A binder for this site on a bacterial DinB family protein faced a problem of mixed chemistry. The surface, built from helices and loops, placed nonpolar side chains among polar and charged ones, and covering it meant displacing water without leaving buried polar groups unpaired.

The target sequence was: MPRGETVVRRTFMDNALQLVIEMNEWTWNRFKADLSDVTPEEIDWRPLPQANTINAILKHLRVEAEWSLVSLEHGQQSPYQDTASVEQLTKSIPLDFARNLRELDELYTRFIAALRSTTLAALKEQTVLDQVFPGGTPHPAHLLSFRQPLHLALHWGQIRTIRNLYRKTRGEPERYFPENPTFPQ

The starting design, a 70-residue minibinder, was: MYELTEEEIEELMKLDNNPETERFYRNHLKFMISKVKRFFEEGFDDDEDVEFLDESLDYVFEMFRKFLRR

Here is the predicted structure of the unmutated complex.
Amino acid sequence: MPRGETVVRRTFMDNALQLVIEMNEWTWNRFKADLSDVTPEEIDWRPLPQANTINAILKHLRVEAEWSLVSLEHGQQSPYQDTASVEQLTKSIPLDFARNLRELDELYTRFIAALRSTTLAALKEQTVLDQVFPGGTPHPAHLLSFRQPLHLALHWGQIRTIRNLYRKTRGEPERYFPENPTFPQ
Amino acid sequence: MYELTEEEIEELMKLDNNPETERFYRNHLKFMISKVKRFFEEGFDDDEDVEFLDESLDYVFEMFRKFLRR
Repeated sequence: MPRGETVVRRTFMDNALQLVIEMNEWTWNRFKADLSDVTPEEIDWRPLPQANTINAILKHLRVEAEWSLVSLEHGQQSPYQDTASVEQLTKSIPLDFARNLRELDELYTRFIAALRSTTLAALKEQTVLDQVFPGGTPHPAHLLSFRQPLHLALHWGQIRTIRNLYRKTRGEPERYFPENPTFPQ
Repeated sequence: MYELTEEEIEELMKLDNNPETERFYRNHLKFMISKVKRFFEEGFDDDEDVEFLDESLDYVFEMFRKFLRR
């Protein structure tokens, strides 16, 4: 019979799905904290004439999170299986920073809850079409759990770049990028 | 996911391909890889977990090369 201390240690690190859940939680919570002081003036600031604003990038994050969650939940029965359906989703979401941040938080919460309620075996049996890879190659749905925090990190870096450029136009120092983030063990 | 023309991608790459964005993305990738390595070092290595993590790393390396054109 395992002792409680041994069980707690093994449960904390007992499968790869739990590891990825923790990566998703950590990345999302840090992103939210980093955006907590963003201002109305900077969310629509455009560093180049055709560049995305922070507002537009956050809308894109909401579109991707909706696509990811519905794909994880429904696999091949997802309504988001081609370019046209993703375009319709994009058109349905307004350019509204505060609303999109709130909805994105809900979507991440539901994504993590979906991961907690399933198994690797169940996720590997579902397939999704990933629009990042041209040709519509099917992928097992479990790859979305690893993709999600890296996709957030890419756009998080883009937002940080825009914020640093904006601060430079105001004569303010650039914000520090953390090199060694703290992660729960 | 955005559907972008080649010209729109080129404009975004002026921002997206800057050293700070690449460094931030690379640091998160290194963090995820280090967690996978620690997971295996702690003895959690059944075949399903190994396959999941190997496939996930291959997928994210493909994403990294595609988005950063490396």

All structures and binding effects here were model predictions, and experiments might show otherwise. At each step, a script mutated the incumbent, the best binder so far.

## Step 1: positions 29, 48 and 59

Mutating L to V at position 29, E to L at 48 and Y to A at 59 brought a predicted loss of affinity. Neither the start nor the variant had a reliable placement on the target, so contacts offered no explanation.

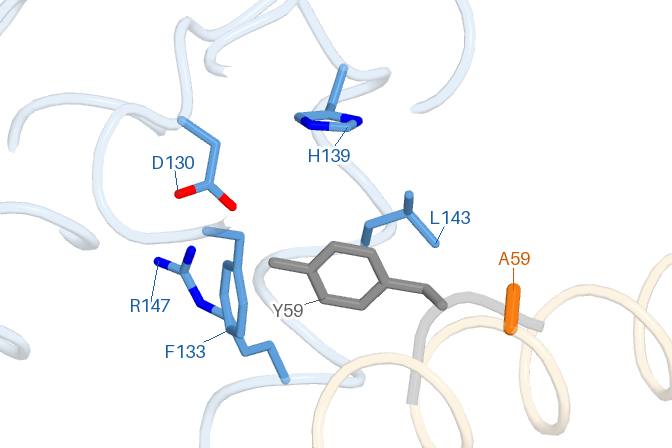
Y to A at binder position 59, with the old side chain in gray, the new in orange, and target residues including L143 and R147 in blue. Dashes in these pictures mark polar contacts in a single prediction; the text goes by what most predictions agree on, which may be fewer bonds.

## Step 2: positions 24, 48 and 59

The variant with F to Y at position 24, E to A at 48 and Y to A at 59 was predicted to bind less tightly than the incumbent. Its placement was also uncertain.

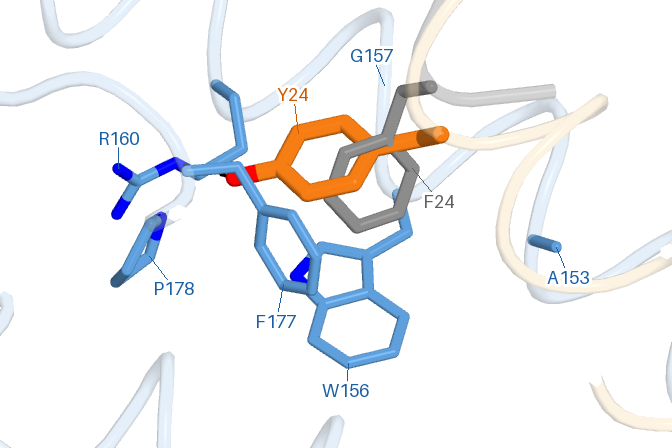
F to Y at position 24, with target W156, R160 and P178.

## Step 3: positions 27, 35 and 59

With N to F at position 27, K to V at 35 and Y to E at 59, computed binding went down. Every variant so far had lost Y59, but none isolated its effect.

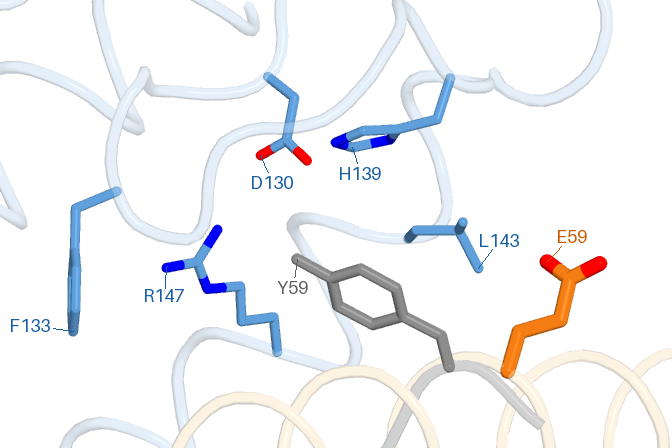
Y to E at position 59, with target D130, L143 and R147.

## Step 4: positions 24 and 53

As for F to V at position 24 and L to K at 53, the binder was expected to bind worse. Both reduced hydrophobicity, though no dependable contacts linked that to the loss.

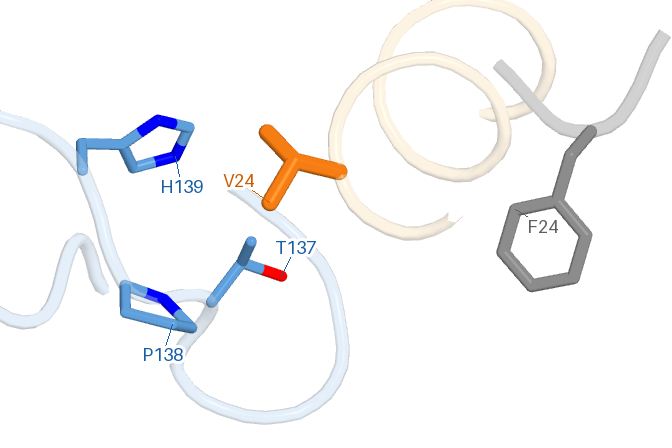
V replacing F at position 24 near target T137, P138 and H139, with the old binder overlaid on the new pose.

## Step 5: positions 20, 24 and 56

Mutating E to D at position 20, F to E at 24 and S to V at 56 lowered predicted affinity. The binding mode remained unresolved.

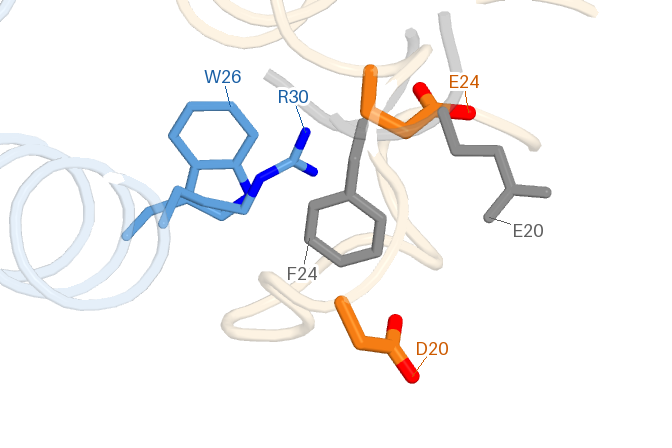
F to E at position 24 and E to D at 20 near target W26 and R30, with the old binder overlaid on the new pose.

## Step 6: positions 48, 51 and 62

The complex carrying E to Y at position 48, E to K at 51 and E to D at 62 was modelled as weaker. The binder's third helix became less acidic without finding a definite site.

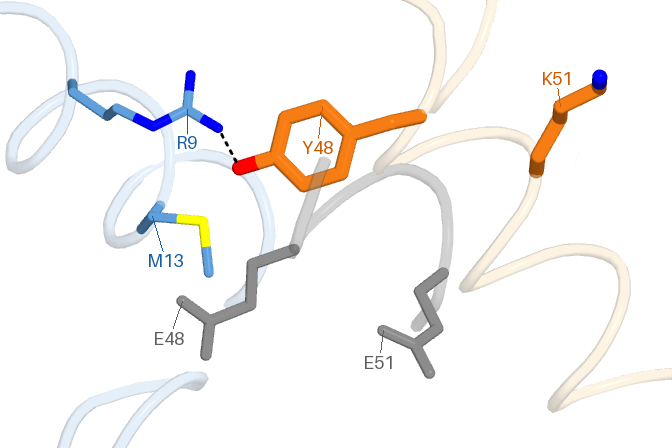
E to Y at position 48 and E to K at 51 near target R9 and M13, with the old binder overlaid on the new pose.

## Step 7: positions 36, 48 and 52

After V to M at position 36, E to L at 48 and F to Q at 52, predicted binding fell. No structural cause could be assigned.

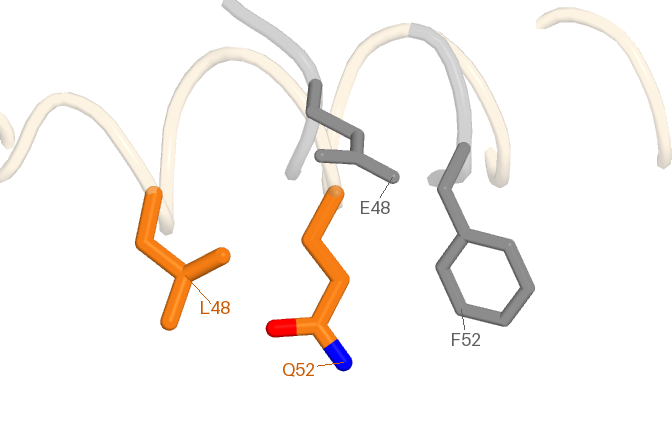
F to Q at position 52 and E to L at 48, with the old binder overlaid on the new pose.

## Step 8: positions 16 and 53

D to Y at position 16 and L to D at 53 left a poorer predicted binder. As in step 4, a charge replaced L53, but again alongside another mutation.

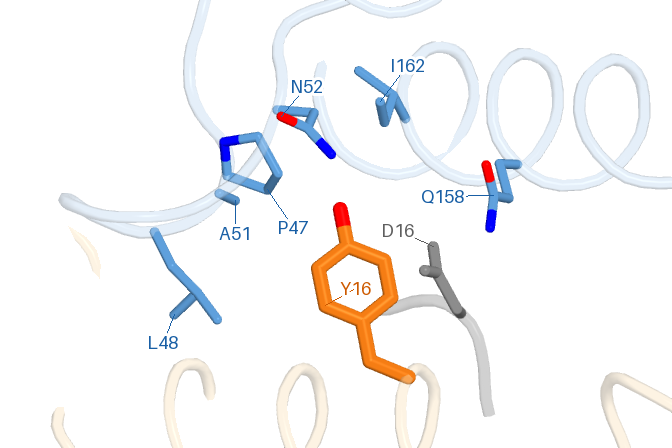
D to Y at position 16, with target P47, L48 and Q158.

## Step 9: positions 32 and 67

M to L at position 32 and F to L at 67 gave a computed affinity loss. Both kept nonpolar character, and the uncertain geometry left the loss unexplained.

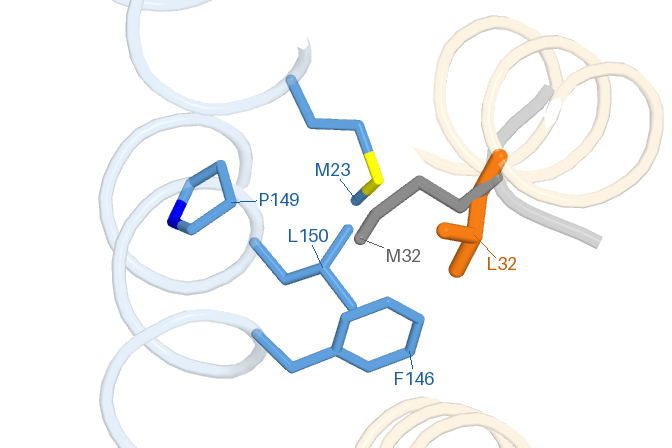
M to L at position 32, with target M23, F146 and L150.

## Step 10: positions 14, 16 and 53

The variant with K to E at position 14, D to N at 16 and L to I at 53 was expected to bind less tightly. It too lacked a credible docking arrangement.

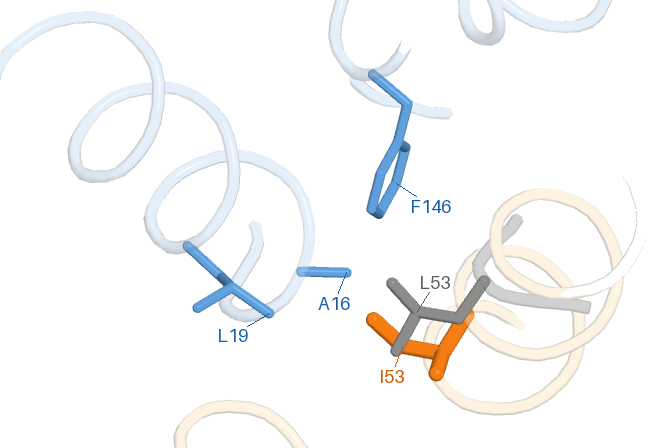
L to I at position 53, with target A16, L19 and F146.

## Step 11: positions 48, 52 and 67

With E to Q at position 48, F to Y at 52 and F to M at 67, modelled binding declined. These fairly conservative mutations yielded no interpretable interface.

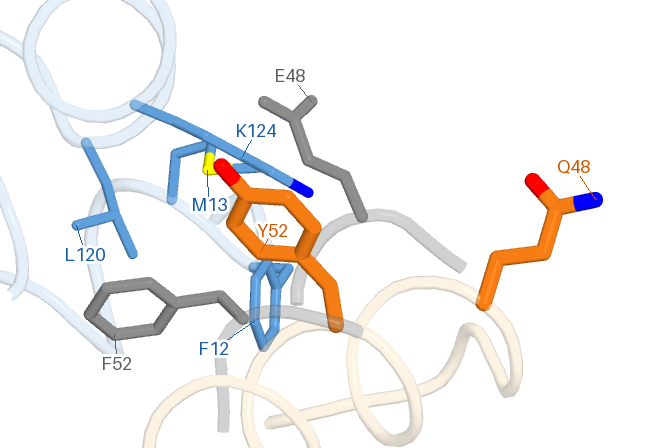
F to Y at position 52 and E to Q at 48 near target L120 and K124, with the old binder overlaid on the new pose.

## Step 12: positions 1, 39 and 63

As for M to W at position 1, F to L at 39 and M to V at 63, predicted binding ended up worse. Placement stayed uncertain, and the start remained the incumbent.

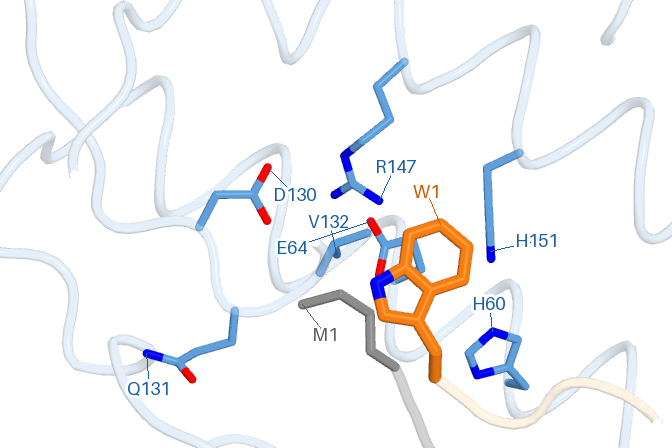
M to W at position 1, with target H60, R147 and H151.

## Step 13: positions 28, 31 and 57

H to Y at position 28, F to W at 31 and L to I at 57 brought a large predicted affinity gain, and all were carried forward.

An undefined interface now became well defined. On the binder's second helix, Y28 lay against target T27, P149, A153 and F183 and hydrogen-bonded to T27. Neighbouring W31 met target M23, W26, F183 and P184 and hydrogen-bonded to the P184 backbone. Both residues combine a broad ring with a polar group, and tryptophan supplies an NH that phenylalanine lacks, which plausibly helped fix one orientation. I57 made no persistent target contact, although the contributions of the mutations were not separated.

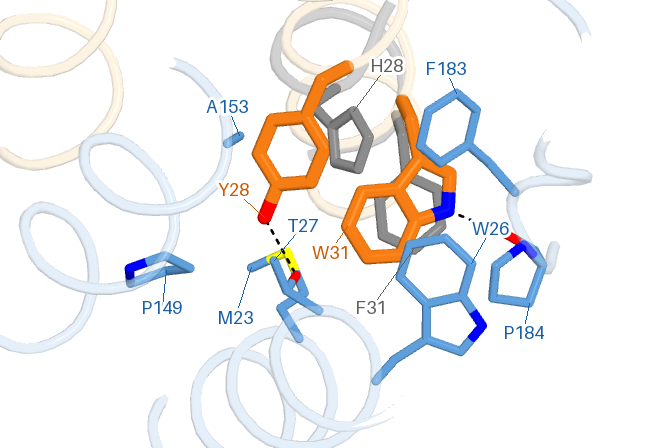
H to Y at position 28 and F to W at 31, with target M23, W26, T27, F183 and P184.

## Step 14: positions 20 and 67

The variant with E to I at position 20 and F to L at 67 was predicted to bind less tightly than the new incumbent and was discarded.

E20 had rested against target T161, near the like charge of target E174. Isoleucine removed that possible repulsion but only grazed target T161 and P178. Binder T21 lost its backbone hydrogen bond to T161, while binder R23 gained a salt bridge to target E179. L67 kept the contact with target L154. Looser packing around T161 may have outweighed the electrostatic relief, though the smaller residue at 67 could also have contributed.

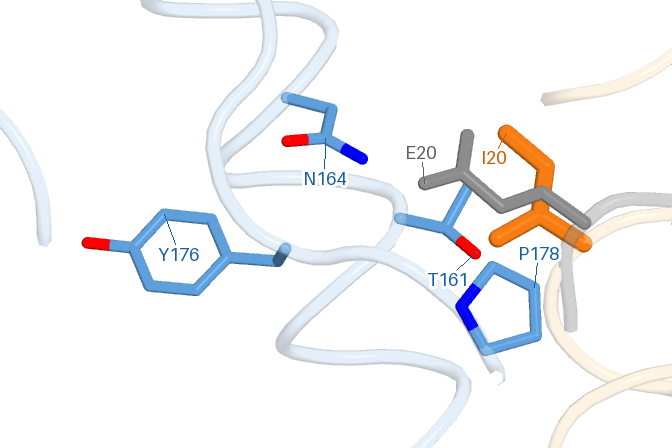
E to I at position 20, with target T161, N164 and P178.

## Step 15: positions 12 and 46

With L to D at position 12 and D to T at 46, predicted binding went up, and this variant became the incumbent.

The contacts explained this poorly. L12 had packed against target P47 and L165, whereas D12 only brushed L165 and K168, and position 46 had no lasting contact in either form. Binder L4 lost contact with target W45 and T169, and binder E8 lost its salt bridge to target K168. A new hydrogen bond from binder Y59 to target R147 may have offered some compensation.

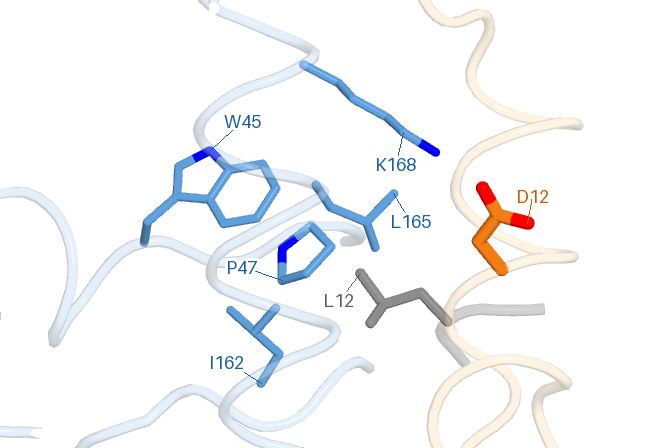
L to D at position 12, with target P47, L165 and K168.

## Step 16: positions 25, 38 and 60

As for Y to S at position 25, R to K at 38 and V to D at 60, the binder was expected to bind far worse, and the incumbent stood.

The variant could no longer be placed reliably. Y25 had covered target L150 and L154, and V60 had met target F146 and L150, while R38 had no stable target partner. Removing a ring and introducing a carboxylate, which is costly to bury, probably undermined the same nonpolar patch, but neither was tested alone.

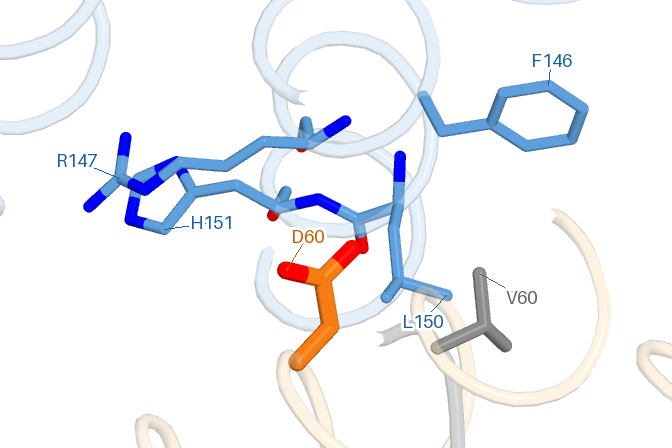
V to D at position 60 near target F146 and L150, with the variant overlaid on the earlier design's pose.

## Step 17: positions 39 and 44

F to Y at position 39 and F to L at 44 caused a large predicted affinity loss and were not retained.

Y39 kept the contacts of F39 with target N15, A16 and L19, adding a hydrogen bond to the A16 backbone. F44 had leaned on target V8, but L44 scarcely reached target R9. Binder F52 lost contact with target V20, while binder E62 gained one with target F133. Lost packing or the cost of desolvating the hydroxyl may have been responsible, although these modest shifts did not fully explain so large a loss.

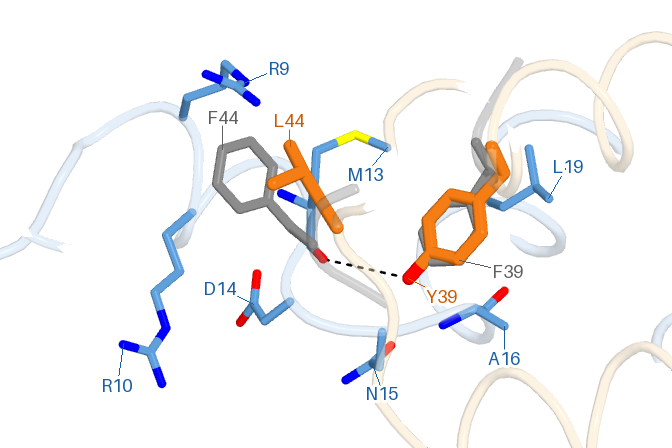
F to Y at position 39 and F to L at 44, with target R9, N15, A16 and L19.

## The resulting design

The best design overall came from step 15 and carried Y28, W31 and I57 together with D12 and T46. Its sequence was: MYELTEEEIEEDMKLDNNPETERFYRNYLKWMISKVKRFFEEGFDTDEDVEFLDESIDYVFEMFRKFLRR

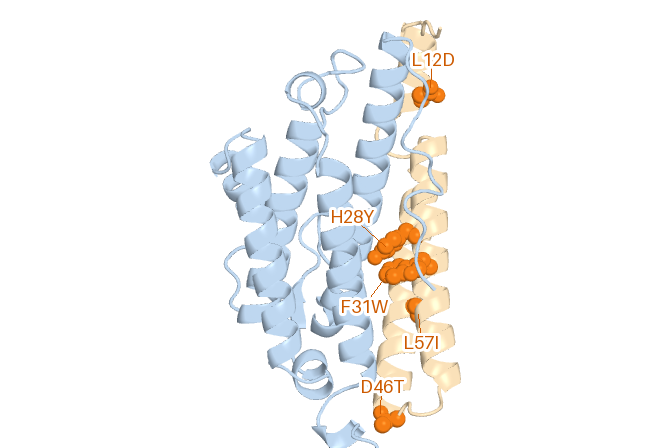
The final complex, with the target in pale blue, the binder in pale orange and side chains that differ from the start as orange spheres.

The predictions favored a largely nonpolar interface carried by the binder's second and third helices. At its centre were aromatics able to hydrogen-bond, Y28 to target T27 and W31 to the backbone of target P184, with binder F24 alongside on target W156 and F183. Binder Y25, L29, M32, L53, V60, M63 and F67 supplied hydrophobic cover for target F146, L150 and L154, while binder F39, F44 and F52 extended the packing to target V8, A16, L19 and V20. Polar partners completed the interface, pairing binder E20, T21, E51, E55 and Y59 with target N164, T161, K124, H142 and R147, respectively.

Because mutations always came in groups, the cautions applied to combinations. The predictions disfavored small or charged residues at positions 25 and 60, tyrosine at 39 with leucine at 44, and isoleucine at 20 with leucine at 67. They favored keeping close packing intact over gaining an isolated polar bond at its expense in these regions.